# Editing a nanobody against FliT

Our target was the flagellar protein FliT from *Priestia taiwanensis*.

Target sequence: MGIVQQVYEVTKELHELVDAAYEKDNRDAHIESVEALLEKRDALLEQLEPPYSREERMMGLQIVEMNEHVKVGLQRLKQEVKVDIQQLNKQKQHGQKYRNPYGNTSMDGMFLDKRN

Starting nanobody (both chains numbered sequentially): QVQLVESGGGLVQAGGSLRLSCAVSGRTSSIKATGWFRQAPGKEREFVAGILKLFELIYVADSAKGRFTISRDNAKNSVYLQMDSLKPEDTALYYCAADVGSWSDPITRPSLYAYWGQGTQVTVSS

This is the structural model for those sequences.
């Protein structure tokens, strides 16, 4: 399987995963799966080199188009996490126990492109 | 860090042709896309054609399809816009621009381009 085709397949998996429903009890695992796919794709993108065949360019159009949907899905997931952290902070103000499930990752760095 | 110099503009009769050149220098490895834009007096800058580096994808605005061809010469670090069948409404200042942001940025959005040339005037007489 060529590198362009592997980027296509992982981008398709990302698209499907960011659109997939998840239960809130499993959100940490869902995010870990998304981040693993992003890391895999970043490594593949580093291997791409010109020139590209016509078939590879046609896949490239599809990859770029799918990635717009991936970006929208990632932003949606970030917003859901942000709302839940705000809700946990309100519960802490009322004396309830608080635990930040994303303590190792800042919200600003969530789903960050490591090549930037 | 990136410098863009356009050339090839001028005065031409309707139906004629011009070839614009954009010489690119500096940190060219950081470039994700190169685009041609144009601006007529009193109008906003509009996308004409561009090349996305990843997969070497070519985009051409509907107003230019079938008449304008964009190409790249990697050895000369140059991007060309071949303009055929020119019309008076093609009269504008044509700019070359470079995007150094995301690998999949929308190629038609001028706000995403960090580097711009000074422009070359194209005037098409009737």
């Amino acid at each position: 399987m060529g590198i362009v085709q592997q980027v296509y397949e992982v981008t398709k998996e990302l698209h499907e995963l960011v659109d997939a429903a998840y239960e809130k009890d499993n959100r940490d695992a869902h995010i870990e799966s998304v981040e693993a796919l992003l890391e895999k794709r970043d490594a593949l993108l580093e291997q791409l080199e010109p020139p590209y065949s016509r078939e590879e360019r046609m896949m490239g159009l599809q990859i770029v188009e799918m990635n717009e949907h991936v970006k929208v899905g990632l932003q949606r997931l970030k917003q859901e996490v942000k709302v839940d952290i705000q809700q946990l902070n309100k519960q802490k103000q009322h004396g309830q126990k608080y635990r930040n499930p994303y303590g190792n990752t800042s919200m600003d760095g969530m789903f960050l492109d490591k090549r930037n | 860090q990136v410098q863009l110099v356009e050339s090839g503009g001028g005065l031409v009769q309707a139906g004629g042709s011009l070839r614009l050149s954009c010489a690119v220098s500096g940190r060219t490895s950081s470039i994700k896309a190169t685009g041609w834009f144009r601006q007529a007096p009193g109008k906003e800058r509009e996308f004409v054609a561009g090349i996305l580096k990843l997969f070497e994808l070519i985009y051409v605005a509907d107003s230019a399809k079938g008449r304008f061809t964009i190409s790249r010469d990697n050895a000369k670090n140059s991007v060309y816009l071949q303009m055929d069948s020119l019309k008076p409404e093609d009269t504008a200042l044509y700019y070359c621009a470079a995007d150094v942001g995301s690998w999949s940025d929308p190629i038609t959005r001028p706000s995403l381009y960090a580097y711009w040339g000074q422009g070359t005037q194209v005037t098409v007489s009737s």

Every structure here was computed, and every verdict on binding was derived from those predicted interfaces, not measured.

## 1. K53A and W103L

We begin with two nanobody edits, K53A in CDR2 and W103L in CDR3. K53 had no regular partner, while W103 lay against the target's R41, L45, I63 and N67.

Predicted affinity decreased sharply, so the starting design remained the parent sequence. No reliable binding arrangement emerged. Leucine probably could not cover the same surface as tryptophan's broad ring, although K53A may have contributed.

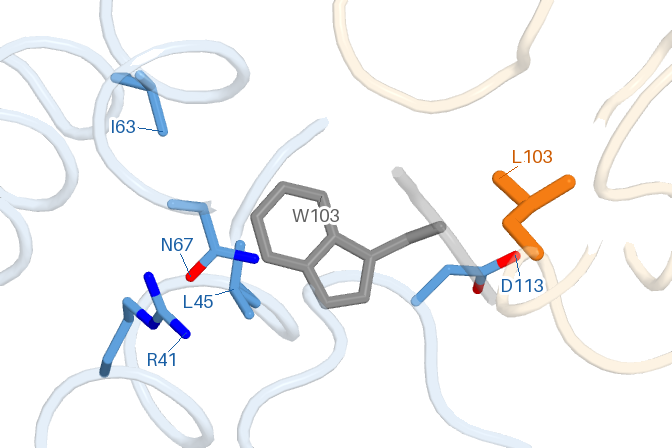
W103L is shown with the old side chain gray, the new one orange, and target residues including R41, L45, I63 and N67 blue. The close-ups each come from a single predicted structure, whose polar contacts are dashed; the text follows the consensus of the predictions, so the two can differ.

## 2. F55W and L57Q

Now look at CDR2, with F55W and L57Q. F55 nestled among the target's V4, L48, Y52, G60 and I63, and the nanobody's L57 leaned on target R57 and L61.

This was a far poorer predicted binder, with no dependable placement. Tryptophan may have crowded the pocket, or polar glutamine may have suited its greasy surroundings badly.

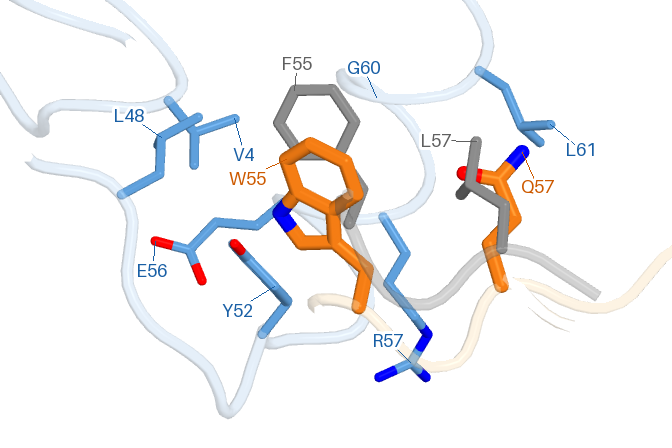
F55W and L57Q are overlaid on the earlier pose, near target V4, L48, Y52, R57 and L61.

## 3. S102G and L112K

What about residues that made no lasting contact with FliT? S102G and L112K changed two of them in CDR3.

Predicted affinity again decreased steeply, and the nanobody's position became uncertain. The contacts offered no explanation, though glycine might have made the loop too flexible.

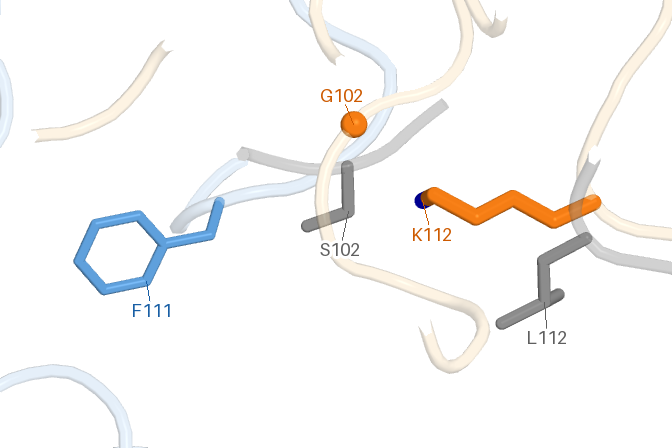
S102G and L112K appear with target F111.

## 4. S102E and P106K

The edits S102E and P106K put charges into CDR3, replacing residues that had no consistent hold on the target.

Predicted affinity increased, and this variant became the parent sequence. E102 settled against target K71, and K106 grazed target E68. The nanobody's W103 backbone gained a hydrogen bond to K71, while its S104 side chain and D105 backbone bonded to E68. In exchange, S104 released target N67, and L54 loosened from target L48. Each new charge faced an opposite one, which plausibly helped, but we cannot credit either edit alone.

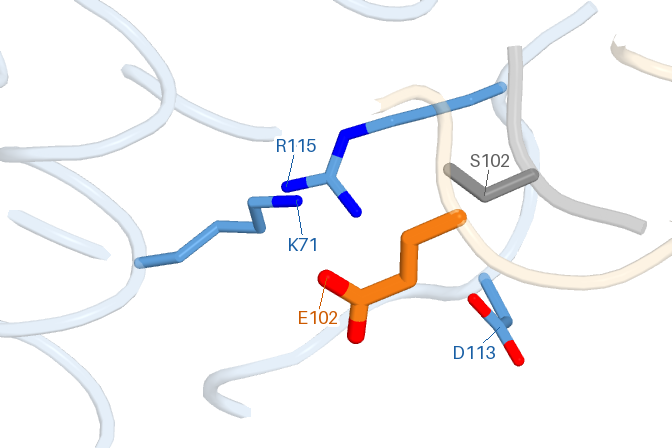
S102E is drawn with target K71, D113 and R115.

## 5. E56F and W103D

Next came E56F and W103D. The nanobody's E56 rested on target P50 and Y52. W103 covered target R41, L45, V64 and N67, besides making its backbone bond to K71.

The result was a much poorer predicted binder that could not be placed with confidence. Small, charged aspartate was probably no substitute for the ring, though E56F was not tested separately.

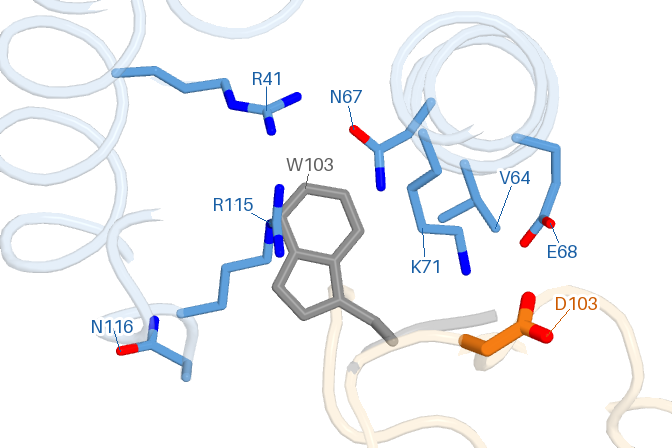
W103D is superimposed on the earlier pose, beside target R41, V64, N67 and K71.

## 6. L54M and W103D

Here W103D was paired with L54M. Tryptophan held the contacts we just saw, while L54 only skimmed target L45, L48 and V64.

Predicted affinity decreased greatly. The nanobody shifted, with M54 brushing target L45 and D103 forming a salt bridge to target K71. Its L52, E102 and S104 lost their respective contacts with V64, K71 and E68. A new charge pair apparently could not repay the lost packing.

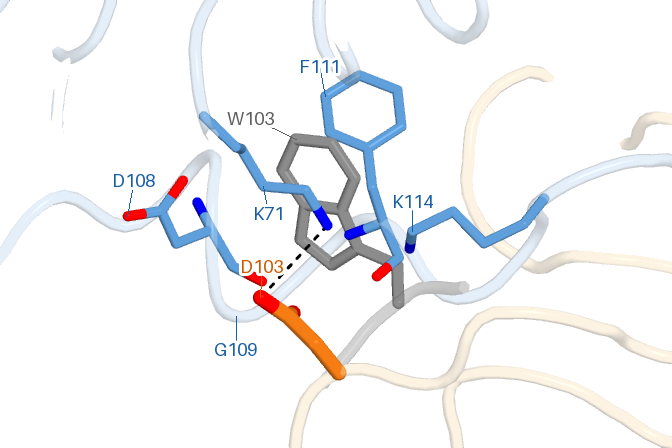
W103D is shown near target K71, F111 and K114, with the old binder laid onto the new pose.

## 7. L52F and D105N

Consider L52F and D105N. The nanobody's L52 touched target V64. D105 lay against target E68 and bonded to it through the backbone, bringing two negative charges together.

This variant was a markedly poorer predicted binder, lacking a credible pose. Asparagine should have eased the repulsion, so phenylalanine's bulk was a reasonable suspect, though an unproven one.

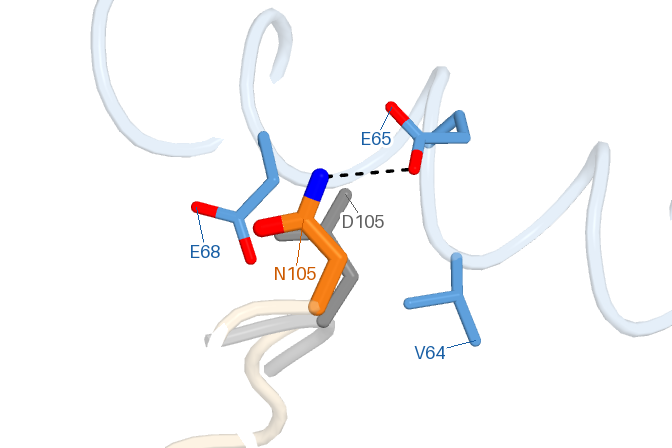
D105N appears beside target V64, E65 and E68.

## 8. L54R and L57K

L54R and L57K made two CDR2 leucines positive. L54 lightly touched target L45, L48 and V64, while L57 sat against target R57, G60, L61 and V64.

A large decrease in predicted affinity followed, and the docking became unreliable. Burying charges on this mostly nonpolar surface was probably costly, and lysine may also have been repelled by the target's R57.

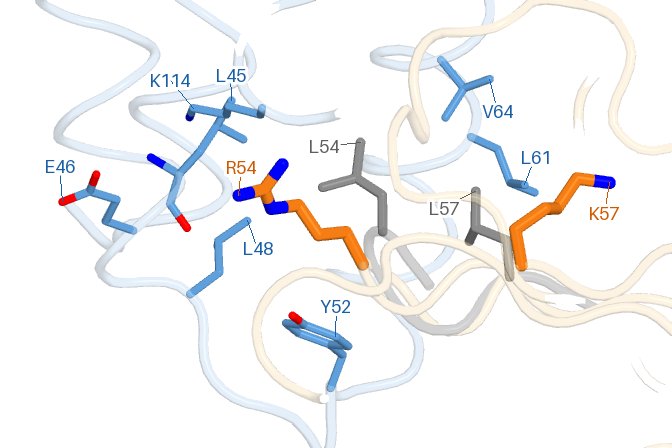
L54R and L57K are drawn with target residues including L45, L48, L61 and V64.

## 9. F55W and L57V

F55W and L57V kept both positions hydrophobic. Recall that F55 occupied the pocket around target L48, Y52 and I63, with L57 next door on target L61 and V64.

Predicted affinity decreased heavily, leaving no trustworthy pose. Shape presumably mattered too: tryptophan may have been too large, or valine too short.

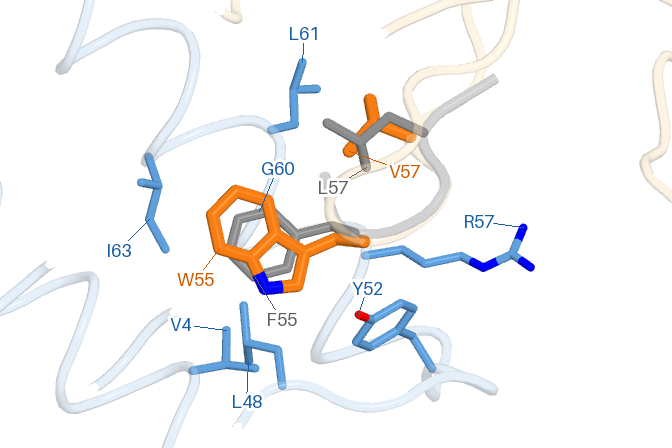
F55W and L57V are seen among target V4, L48, Y52, L61 and I63.

## 10. E102S and D105K

Back in CDR3, E102S removed the glutamate resting on target K71, and D105K reversed the charge beside target E68.

This was a poorer predicted binder. S102 found no steady partner, and K105 scarcely reached E68. The attractive charge on paper seemingly did not make up for the lost contacts.

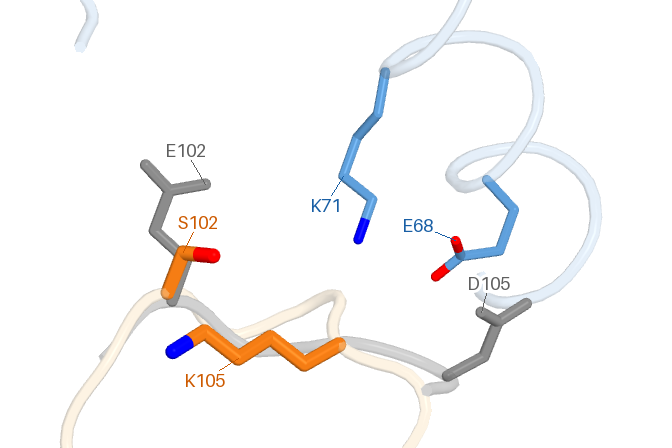
D105K and E102S appear with target E68 and K71, the old binder laid onto the new pose.

## 11. L57F and S104L

L57F enlarged the side chain lying on target R57, G60, L61 and V64. Its companion, S104L, replaced a serine that hydrogen-bonded to target E68.

Predicted affinity decreased drastically, and no convincing complex formed. Leucine could not supply serine's hydroxyl, and phenylalanine may have fitted badly. Either could have been responsible.

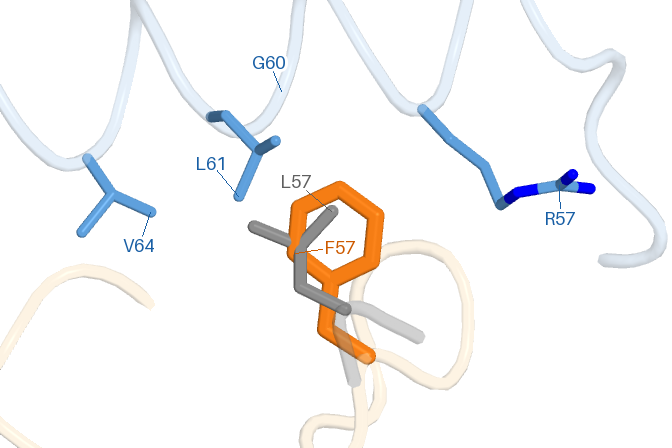
L57F is shown against target R57, G60, L61 and V64.

## 12. L52I and L54A

Then came L52I and L54A. L52 rested on target V64, and L54 was at the fringe of target L45, L48 and V64.

These modest-looking edits gave a far poorer predicted binder. Neither new residue kept a stable contact, suggesting that isoleucine's different branching and alanine's short reach left the patch uncovered.

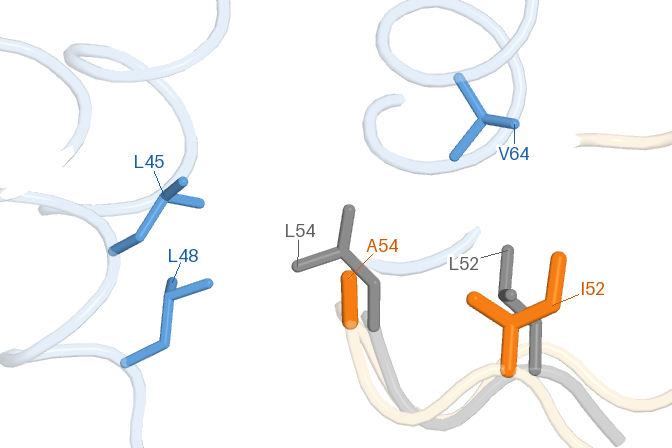
L54A and L52I are drawn near target L45, L48 and V64.

## 13. L54I and T108Y

L54I reshaped that same loosely touching leucine, while T108Y changed a CDR3 residue with no persistent target contact.

Predicted affinity increased, giving us a new parent sequence. I54 packed against target L48, and the nanobody's F55 and Y59 gained contacts with target V64 and L61, respectively. Isoleucine may have seated CDR2 more snugly. Y108 found no regular partner, but could have acted indirectly.

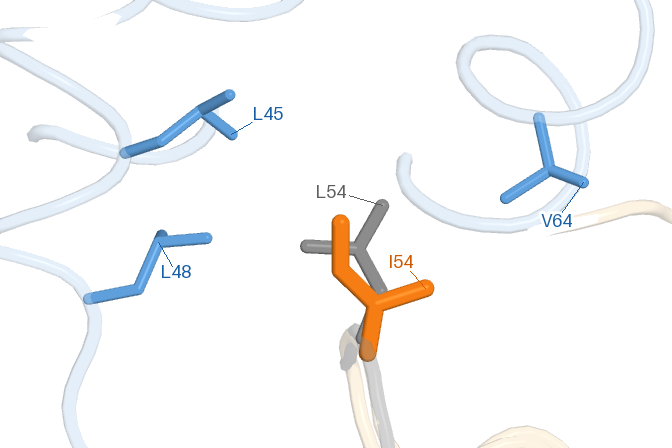
L54I appears with target L45, L48 and V64.

## 14. D105S and L112K

Now take D105S with L112K. D105 touched target V64 and kept its backbone bond to E68, despite their like charges. L112 had no steady contact.

This was a better predicted binder, and it became the parent sequence. S105 retained the backbone bond and added a hydrogen bond to target E65, while the nanobody's K106 packed against E68. A small, neutral hydroxyl probably suited this acidic patch. K112 stayed unengaged, and its acceptance here cast suspicion on S102G in variant 3.

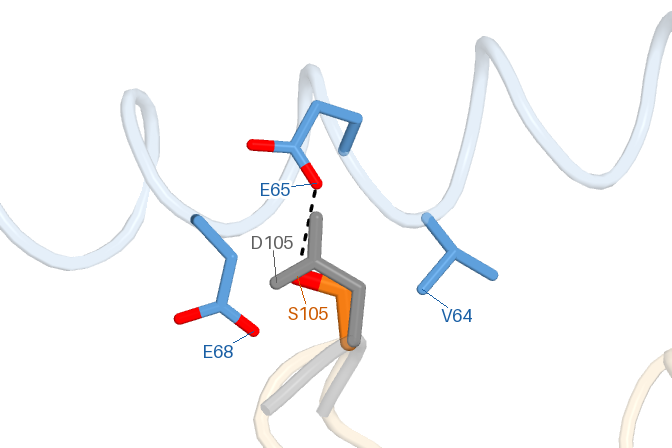
D105S is shown beside target V64, E65 and E68.

## 15. Y59F and G101A

Y59F removed the hydroxyl from a CDR2 ring lying on target L61. G101A added a methyl group where CDR3 brushed target N116.

Predicted affinity decreased, so the parent sequence stood. F59 still touched L61, but A101 had no stable contact. Although the nanobody's W103 gained packing on target L45 and I63, its I54 lost L48 and its S104 lost the bond to E68. Either edit may have nudged the loops out of place.

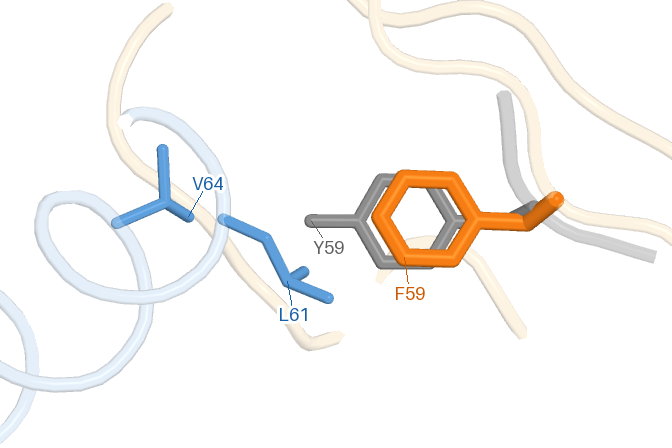
Y59F is drawn with target L61 and V64.

## What FliT asks of a binder

The best design was variant 14, carrying L54I, S102E, D105S, P106K, T108Y and L112K. It was a far better predicted binder than the start, with a confidently modelled interface.

Final nanobody: QVQLVESGGGLVQAGGSLRLSCAVSGRTSSIKATGWFRQAPGKEREFVAGILKIFELIYVADSAKGRFTISRDNAKNSVYLQMDSLKPEDTALYYCAADVGEWSSKIYRPSKYAYWGQGTQVTVSS

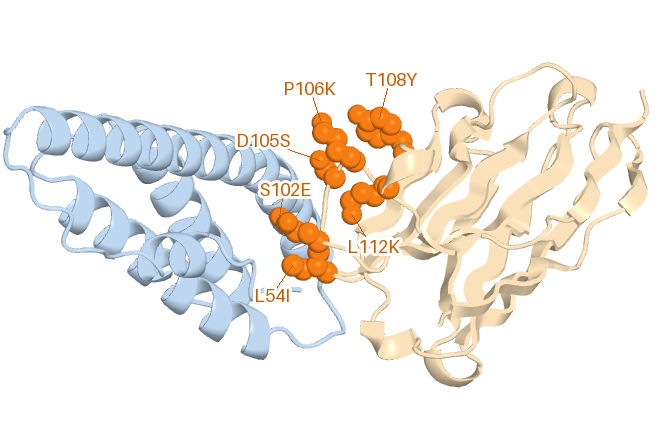
The final complex shows the target in pale blue, the binder in pale orange and the changed side chains as orange spheres.

So what did the predictions favor? In CDR2, they favored closely fitted hydrophobic side chains: L52, I54, F55, L57 and Y59, covering the target surface around L48, Y52, L61 and V64. In CDR3, they favored W103's broad ring against target R41, V64 and N67, flanked by complementary polar groups. E102 formed a salt bridge with target K71, while S104, S105 and K106 met the acidic E65 and E68.

Because edits came in pairs, individual preferences remained inferences. Still, the predictions argued against replacing W103, resizing F55 or L57, putting charges on the hydrophobic patch, or giving up the hydrogen bonds to the target's E68.